Editing a minibinder against a CHC2-type zinc finger protein

The target is a CHC2-type zinc finger domain-containing protein from Planctomycetales, possibly just one domain of it. Its site combines a largely nonpolar helical patch with neighbouring loops.

Target sequence: MMFSMHNRTSQYIDFEQLRREASMEQVLALVGYKPSTTCGAQWRGPCPIHNATSPGSRSLSINLERNVFQCFSCGAKGNQLDLAAALFGLTVYEAARELCRQLGIDPPTK

The starting binder, 77 residues long: SEEEAERQRSIRLLRKRILYGDPLEVSREFLDEKLKEIDELVKQSPSLRKEARKSKKQMRKAFKKKEKERKALEAAQ

Computed backbone of the complex, before any changes:
Amino acid sequence: MMFSMHNRTSQYIDFEQLRREASMEQVLALVGYKPSTTCGAQWRGPCPIHNATSPGSRSLSINLERNVFQCFSCGAKGNQLDLAAALFGLTVYEAARELCRQLGIDPPTK
Amino acid sequence: SEEEAERQRSIRLLRKRILYGDPLEVSREFLDEKLKEIDELVKQSPSLRKEARKSKKQMRKAFKKKEKERKALEAAQ
Repeated sequence: MMFSMHNRTSQYIDFEQLRREASMEQVLALVGYKPSTTCGAQWRGPCPIHNATSPGSRSLSINLERNVFQCFSCGAKGNQLDLAAALFGLTVYEAARELCRQLGIDPPTK
Repeated sequence: SEEEAERQRSIRLLRKRILYGDPLEVSREFLDEKLKEIDELVKQSPSLRKEARKSKKQMRKAFKKKEKERKALEAAQ
């Protein structure tokens, strides 16, 4: 493995750069997310983390400009990398790599 | 194994595509395609069979709700 730097666990993903390259919209698109209500960049809908399925649920709050979410039912919150981690069932560290794979992004590293 | 973990995540994401997707895009054909994808993943990782059965049951139940929503949206046109 003398030439594959990106396969080593000792490499650190540049999370700040990844947040600029992978948007909240792209993460939500991995599950085809349809919000219940929208007001500009502010979305509300069912939470895919605690598996809320009511069509009118508004427990998940998403702001697409700030790239943040919060579920008022299960308490999950964070940026789009935290959402990806929750959707994948991974740590945020592992989810950053998986998100790059899913989106076809060359992982930004430090 | 890493491949088995990836297949498990894929099953969970496919389920969420049905559960949270746009009613106008989640057609019967879309559902059947995703169910077939789950069956293929189980063939490659038979240990996932129990989770796949649960996921497919949840997907079919969610699809009935989506079907009602789609018909209501189409009737409003």

The binder's first helix lies across target Val31, Leu87 and Phe88 and reaches the loop running from Pro46 to Pro55. None of these binders has been made or tested, so every structure and outcome here is computed. Edits always name binder residues, and each mutant is built from the best design so far and compared with it.

We begin with Leu13Arg, Tyr20Phe and Gly21Pro. Leu13 rests on target Phe88, and Gly21 grazes target Val31, Gly32 and Lys34. Tyr20 nestles against the target's Tyr33 and Pro46 loop, hydrogen bonding to the backbone of Lys34, Cys47 and Ala52. Which direction does binding move?

Prediction: Sharply downward. The mutant has no reliable placement on the target. An added charge, a missing hydroxyl or a stiffened backbone could each be responsible.

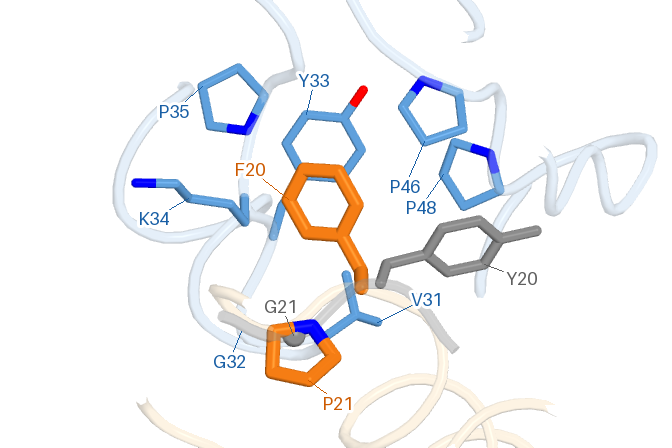
Tyr20Phe and Gly21Pro overlaid on the earlier pose near target Tyr33, Lys34 and Pro46, with old side chains gray, new ones orange and target residues blue. Throughout, dashed lines are the polar contacts of just the one model drawn; the text follows the consensus of the predictions, so the two can differ.

Next come Lys16Tyr, Leu19Ile and Tyr20Met. Lys16 lies against target Val31 and Leu87 and hydrogen bonds to Asn51 and the Pro48 backbone. Leu19 touches target Thr53, beside Tyr20's loop contacts. Would swapping to this mutant improve our binder?

Prediction: No, a large setback. No convincing complex emerges. Methionine lacks tyrosine's ring and hydroxyl, but the other edits may share the blame.

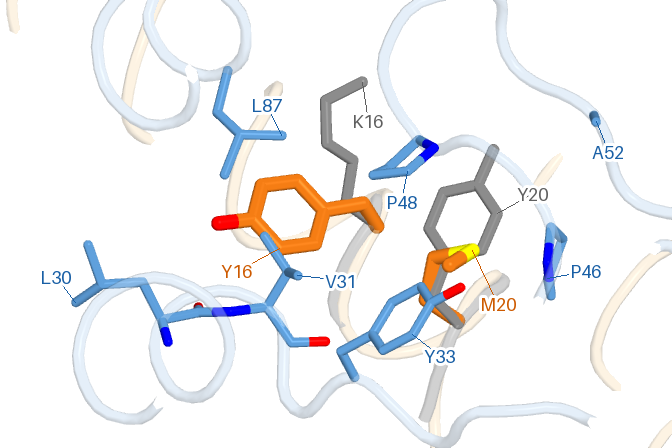
Tyr20Met and Lys16Tyr overlaid on the earlier pose near target Val31, Pro48 and Leu87.

Lys16Glu alone reverses the charge beside target Val31, Leu87, Pro48 and Asn51. Is this mutant worse at binding than the best design so far?

Prediction: Yes, far worse. The binder is modelled in a different pose, where its Glu16 forms a salt bridge with target Arg19 but sits near the target's own Glu16. A carboxylate probably suits the original spot poorly, since it faces nonpolar side chains and cannot donate a hydrogen bond to a backbone carbonyl.

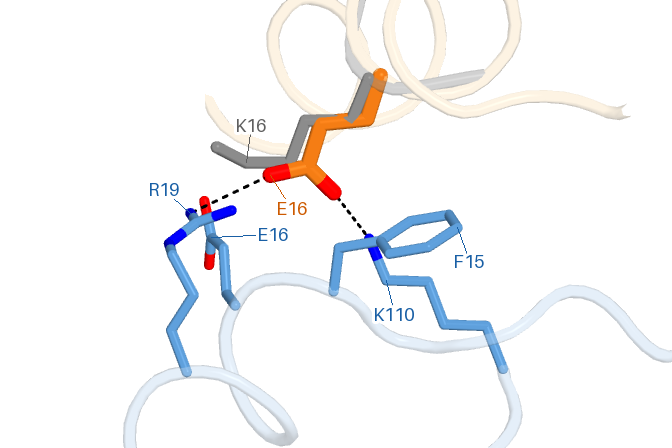
Lys16Glu near target Phe15, Glu16 and Arg19, with the old binder overlaid on the new pose.

Another mutant combines Arg15Ala, Arg17Lys and Tyr20Ser. Arg15 brushes target Asn51, Arg17 leans on target Val31, and Tyr20 sits against the Pro46 loop. How is binding affected?

Prediction: Very negatively. The binder finds no dependable position. All three side chains shrink, which plausibly strips away packing, though their effects cannot be separated here.

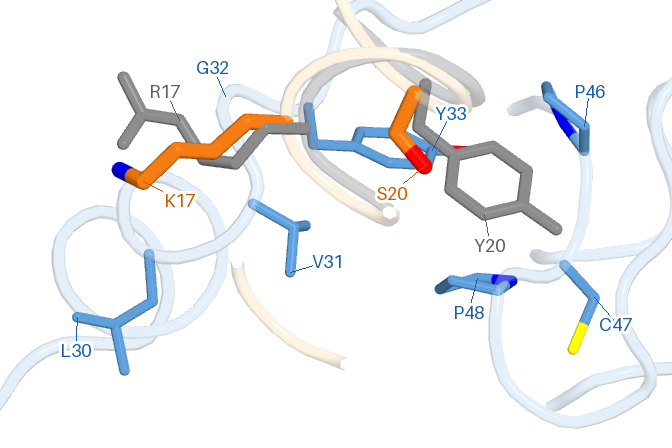
Tyr20Ser and Arg17Lys overlaid on the earlier pose near target Val31, Tyr33 and Pro46.

Lys65Gln is in the binder's third helix, where the lysine makes only glancing contact with target Thr53. If this mutant were built, would it beat the best design so far?

Prediction: Most likely, yes. Gln65 settles against target Pro55, and a shorter, uncharged side chain may sit more comfortably by that nonpolar ring. This edit is carried forward.

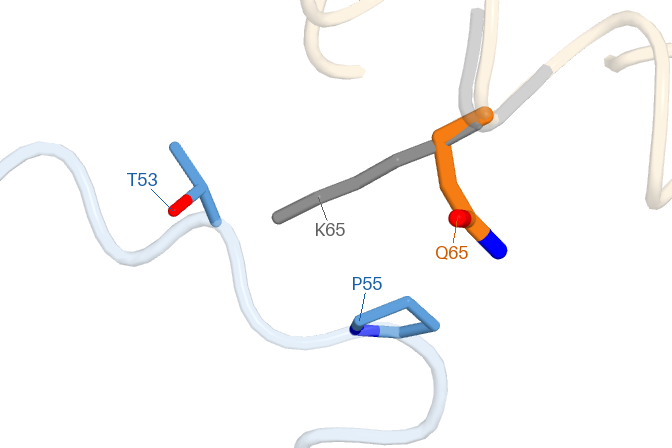
Lys65Gln beside target Thr53 and Pro55.

Leu13Lys replaces the leucine resting on target Phe88. Is the edit beneficial, detrimental or neutral?

Prediction: Strongly detrimental. No trustworthy pose is found. Leucine offers the aromatic ring a branched, greasy surface, whereas lysine probably brings a charge that is costly to shield from water. The same could apply to the earlier arginine here.

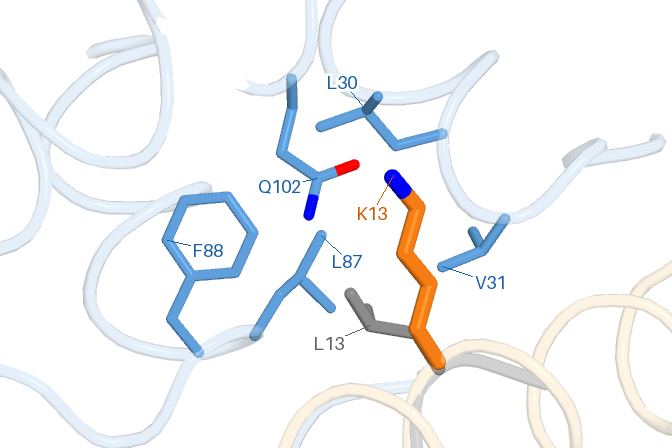
Leu13Lys overlaid on the earlier pose near target Val31, Leu87 and Phe88.

Arg17Tyr puts an aromatic ring where arginine leans on target Val31. Which way does binding go?

Prediction: Steeply downward. The modelled binder has no settled place on the target. Arginine's flexible stem may cover the valine in a way a rigid ring cannot, but that contact alone hardly explains so large a loss.

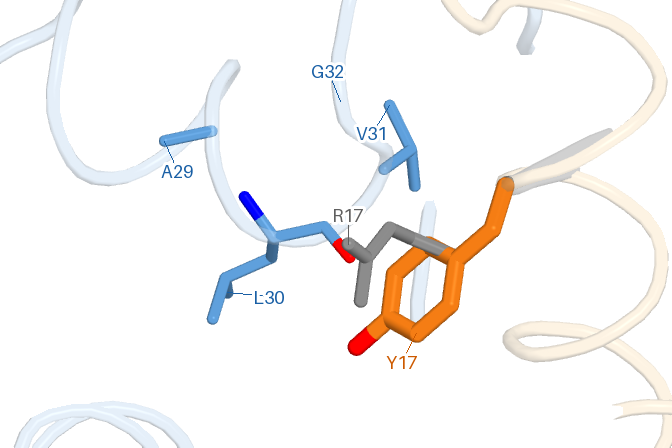
Arg17Tyr overlaid on the earlier pose near target Leu30, Val31 and Gly32.

Tyr20Leu changes the residue that fits among target Pro46, Cys47, Pro48, Asn51 and Ala52. Would adopting it give us a better binder?

Prediction: No, a major setback. The complex becomes uncertain. Leucine is hydrophobic, but it has neither a flat ring to lay against the prolines nor a hydroxyl for the backbone of Cys47 and Ala52. Greasiness alone appears insufficient.

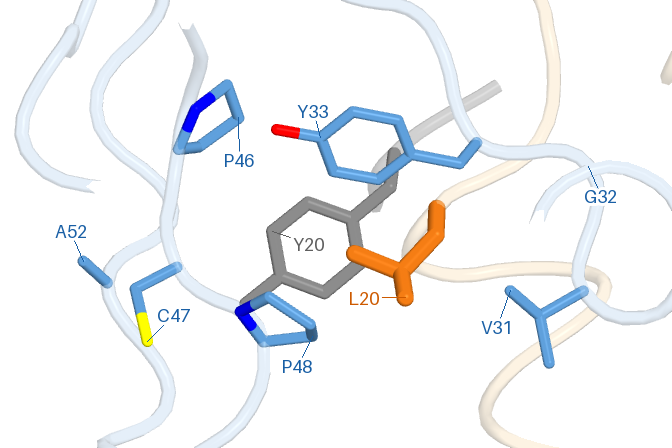
Tyr20Leu near target Pro46, Cys47, Pro48 and Ala52.

Now take Arg9Val, Leu13Tyr and Lys16Gln together. Arg9 lies on target Phe88 and Leu90, Leu13 on Phe88, and Lys16 bridges the target's Val31 and Leu87 to its Pro48 and Asn51. Does this mutant bind worse than the best design so far?

Prediction: Yes, it is worse. Val9 touches target Phe88, Leu90 and Glu98, while Tyr13 keeps Phe88 and hydrogen bonds to the Leu30 backbone. Gln16 keeps Val31 and bonds to the Leu87 backbone, but gives up Pro48 and Asn51.

Elsewhere, binder Arg12 gains bonds to the backbone of target Phe88 and Gly89, and Tyr20 trades Asn51 for Thr53. New hydrogen bonds evidently do not guarantee a better prediction, and the contacts do not single out a culprit.

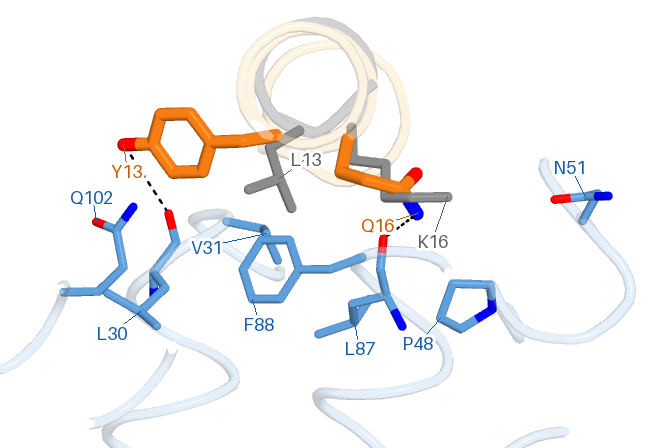
Lys16Gln and Leu13Tyr near target Leu30, Val31, Leu87 and Phe88.

Tyr20Ser returns on its own, replacing the ring that lies against the target's Pro46 loop. What does it do to binding?

Prediction: It hurts badly. The binder cannot be placed with any certainty. Serine has a hydroxyl, but is probably too short to reach the backbone of target Cys47 and Ala52, and it leaves the ring's space empty.

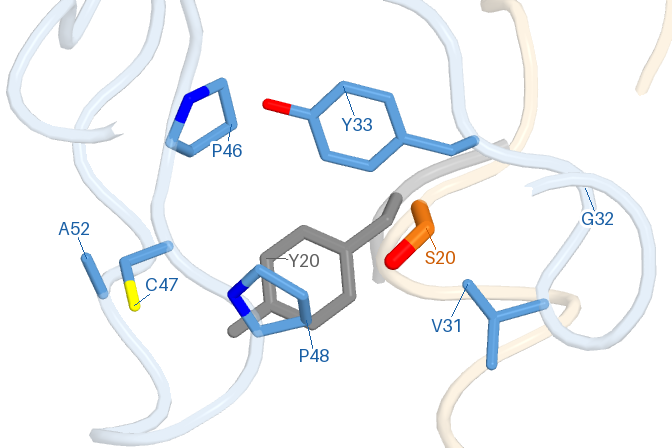
Tyr20Ser overlaid on the earlier pose near target Pro46, Cys47, Pro48 and Ala52.

Arg9Val now comes with Tyr20Arg and Pro23Gly. Arg9 covers target Phe88 and Leu90, Tyr20 meets the Pro46 loop, and Pro23, in a binder loop, skims target Lys34. Would this mutant outperform the best design so far?

Prediction: Probably not; it would fall far short. No credible pose results. Losing Tyr20 is a reasonable suspect, given the single edits there, although glycine could also loosen the binder's loop.

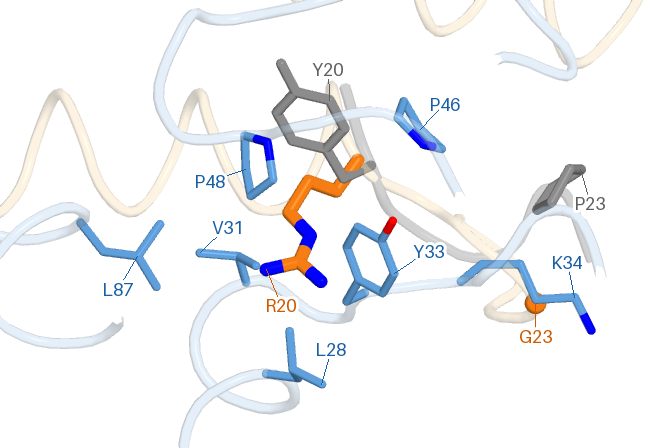
Tyr20Arg and Pro23Gly overlaid on the earlier pose near target Lys34, Pro46 and Pro48.

Consider Arg9Lys, Leu19Pro and Glu69Asp. Arg9 contacts target Phe88 and Leu90, Leu19 contacts Thr53, and Glu69, in the binder's third helix, just reaches Pro55. Which label fits: beneficial, detrimental or neutral?

Prediction: Heavily detrimental. How the two proteins would meet is left unresolved. Proline lacks the backbone NH that a helix uses for hydrogen bonding, so it might distort the turn holding Tyr20, but it is not tested alone.

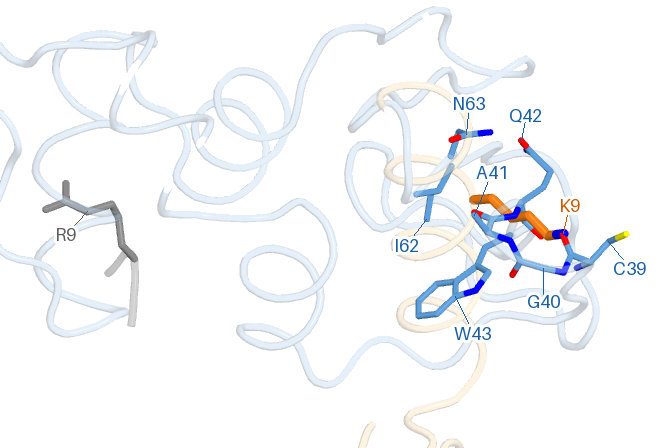
Arg9Lys overlaid on the earlier pose, with target Gln42, Trp43 and Ile62 drawn.

The next mutant carries Arg17Lys, Asp22Asn and Glu69Lys. Arg17 touches target Val31, Asp22 sits against Lys34, and Glu69 lightly meets Pro55. In which direction does binding shift?

Prediction: Far downward. Again there is no well-defined complex. Removing the negative charge beside target Lys34 may matter, as may replacing Arg17 or making the binder more positive overall.

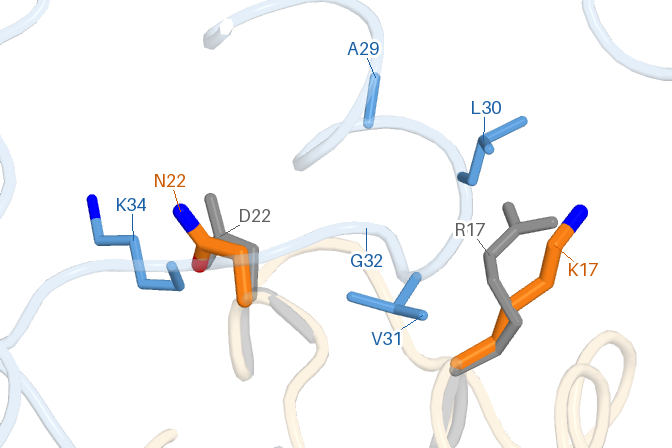
Arg17Lys and Asp22Asn overlaid on the earlier pose near target Val31 and Lys34.

Gln65Glu puts a negative charge on the side chain resting against target Pro55, with little change in shape. Would switching to it be an improvement?

Prediction: No, a setback. Glu65 makes no lasting contact with the target. A charged group probably prefers water to the proline ring, which also fits glutamine's advantage over lysine.

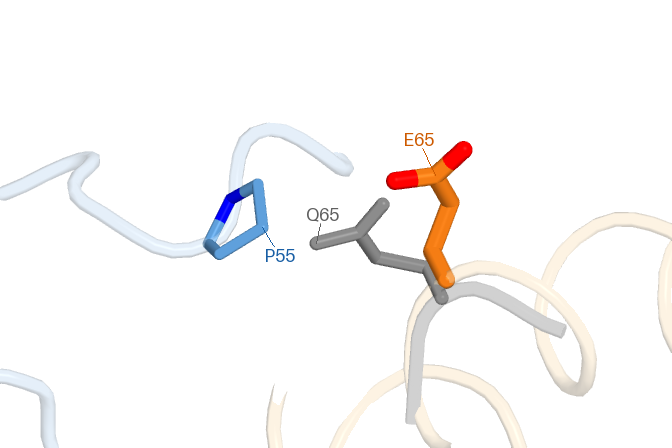
Gln65Glu beside target Pro55.

Then there are Leu13Met, Tyr20Trp and Asp22Gly, at the residues facing target Phe88, the Pro46 loop and Lys34 respectively. Is this mutant a poorer binder than the best design so far?

Prediction: Yes, much poorer. It yields no believable pose. Tryptophan is aromatic but bulkier than tyrosine and lacks its hydroxyl, and glycine removes the acid next to target Lys34. Any of the three edits could contribute.

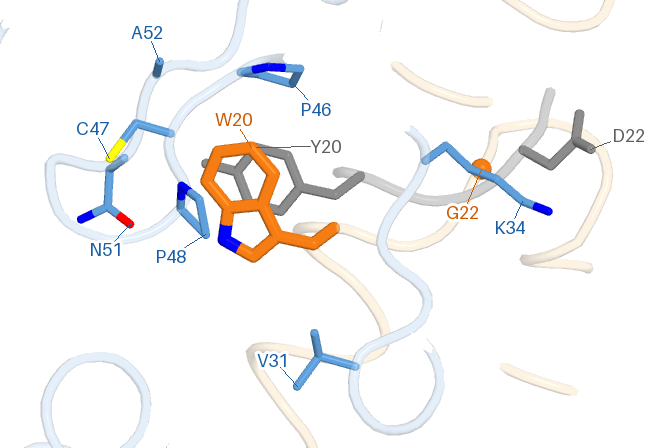
Tyr20Trp and Asp22Gly near target Lys34, Pro46, Pro48 and Ala52.

Lys16Leu comes with Arg49Lys and Lys57Arg. Lys16 lies on target Val31 and Leu87 and hydrogen bonds to Pro48 and Asn51, while the other two sit in the third helix without a persistent target contact. How does binding respond?

Prediction: Positively. Leu16 keeps Val31 and Leu87 but drops the hydrogen bonds, and Lys49 and Arg57 stay off the interface. Binder Arg9 leaves target Phe88 and forms a salt bridge with Glu98, Arg12 bonds to the Ala86 backbone, and Tyr20 loses Asn51.

Leucine plausibly suits these nonpolar neighbours better than a charged residue does, though no mutant separates it from its companions. All three edits are kept.

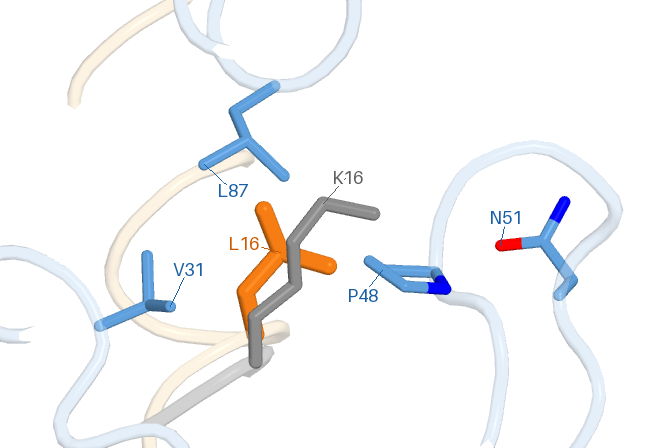
Lys16Leu near target Val31, Pro48, Asn51 and Leu87.

That mutant is the overall best, carrying Lys16Leu, Arg49Lys, Lys57Arg and Lys65Gln. It is predicted to bind far better than the starting design, with a confidently modelled interface.

Final sequence: SEEEAERQRSIRLLRLRILYGDPLEVSREFLDEKLKEIDELVKQSPSLKKEARKSKRQMRKAFKQKEKERKALEAAQ

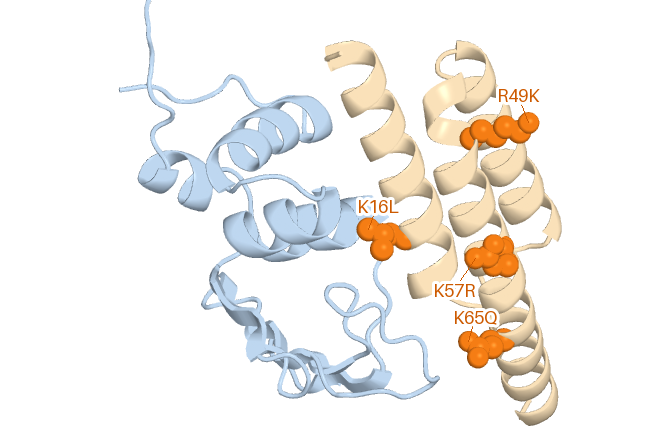
The final complex, with the target pale blue, the binder pale orange and side chains that differ from the start as orange spheres.

For this target, the predictions favor tyrosine at binder position 20, with its ring against target Tyr33, Pro46 and Pro48 and its hydroxyl apparently reaching the backbone of Cys47 and Ala52. Every mutant replacing it fares far worse, including those with only leucine or serine swapped in. They also favor Leu13 on target Phe88, Arg17 on Val31 and, less certainly, Leu16 against Val31 and Leu87.

Around that core, the final model pairs binder Arg9 with target Glu98 and Asp22 with Lys34. Arg12 bonds to the target's Ala86 and Leu87 backbone, Arg15 bonds to Asn51, and Leu19 covers Thr53, though none of these five binder residues is tested alone. Neutral glutamine is preferred at 65, even though Glu69 is the residue against target Pro55 in the final model.

The predictions argue against lysine at 13, glutamate at 16, tyrosine at 17 and either charge tried at 65. Above all, they favor keeping Tyr20 and keeping new charges off the target's nonpolar patch.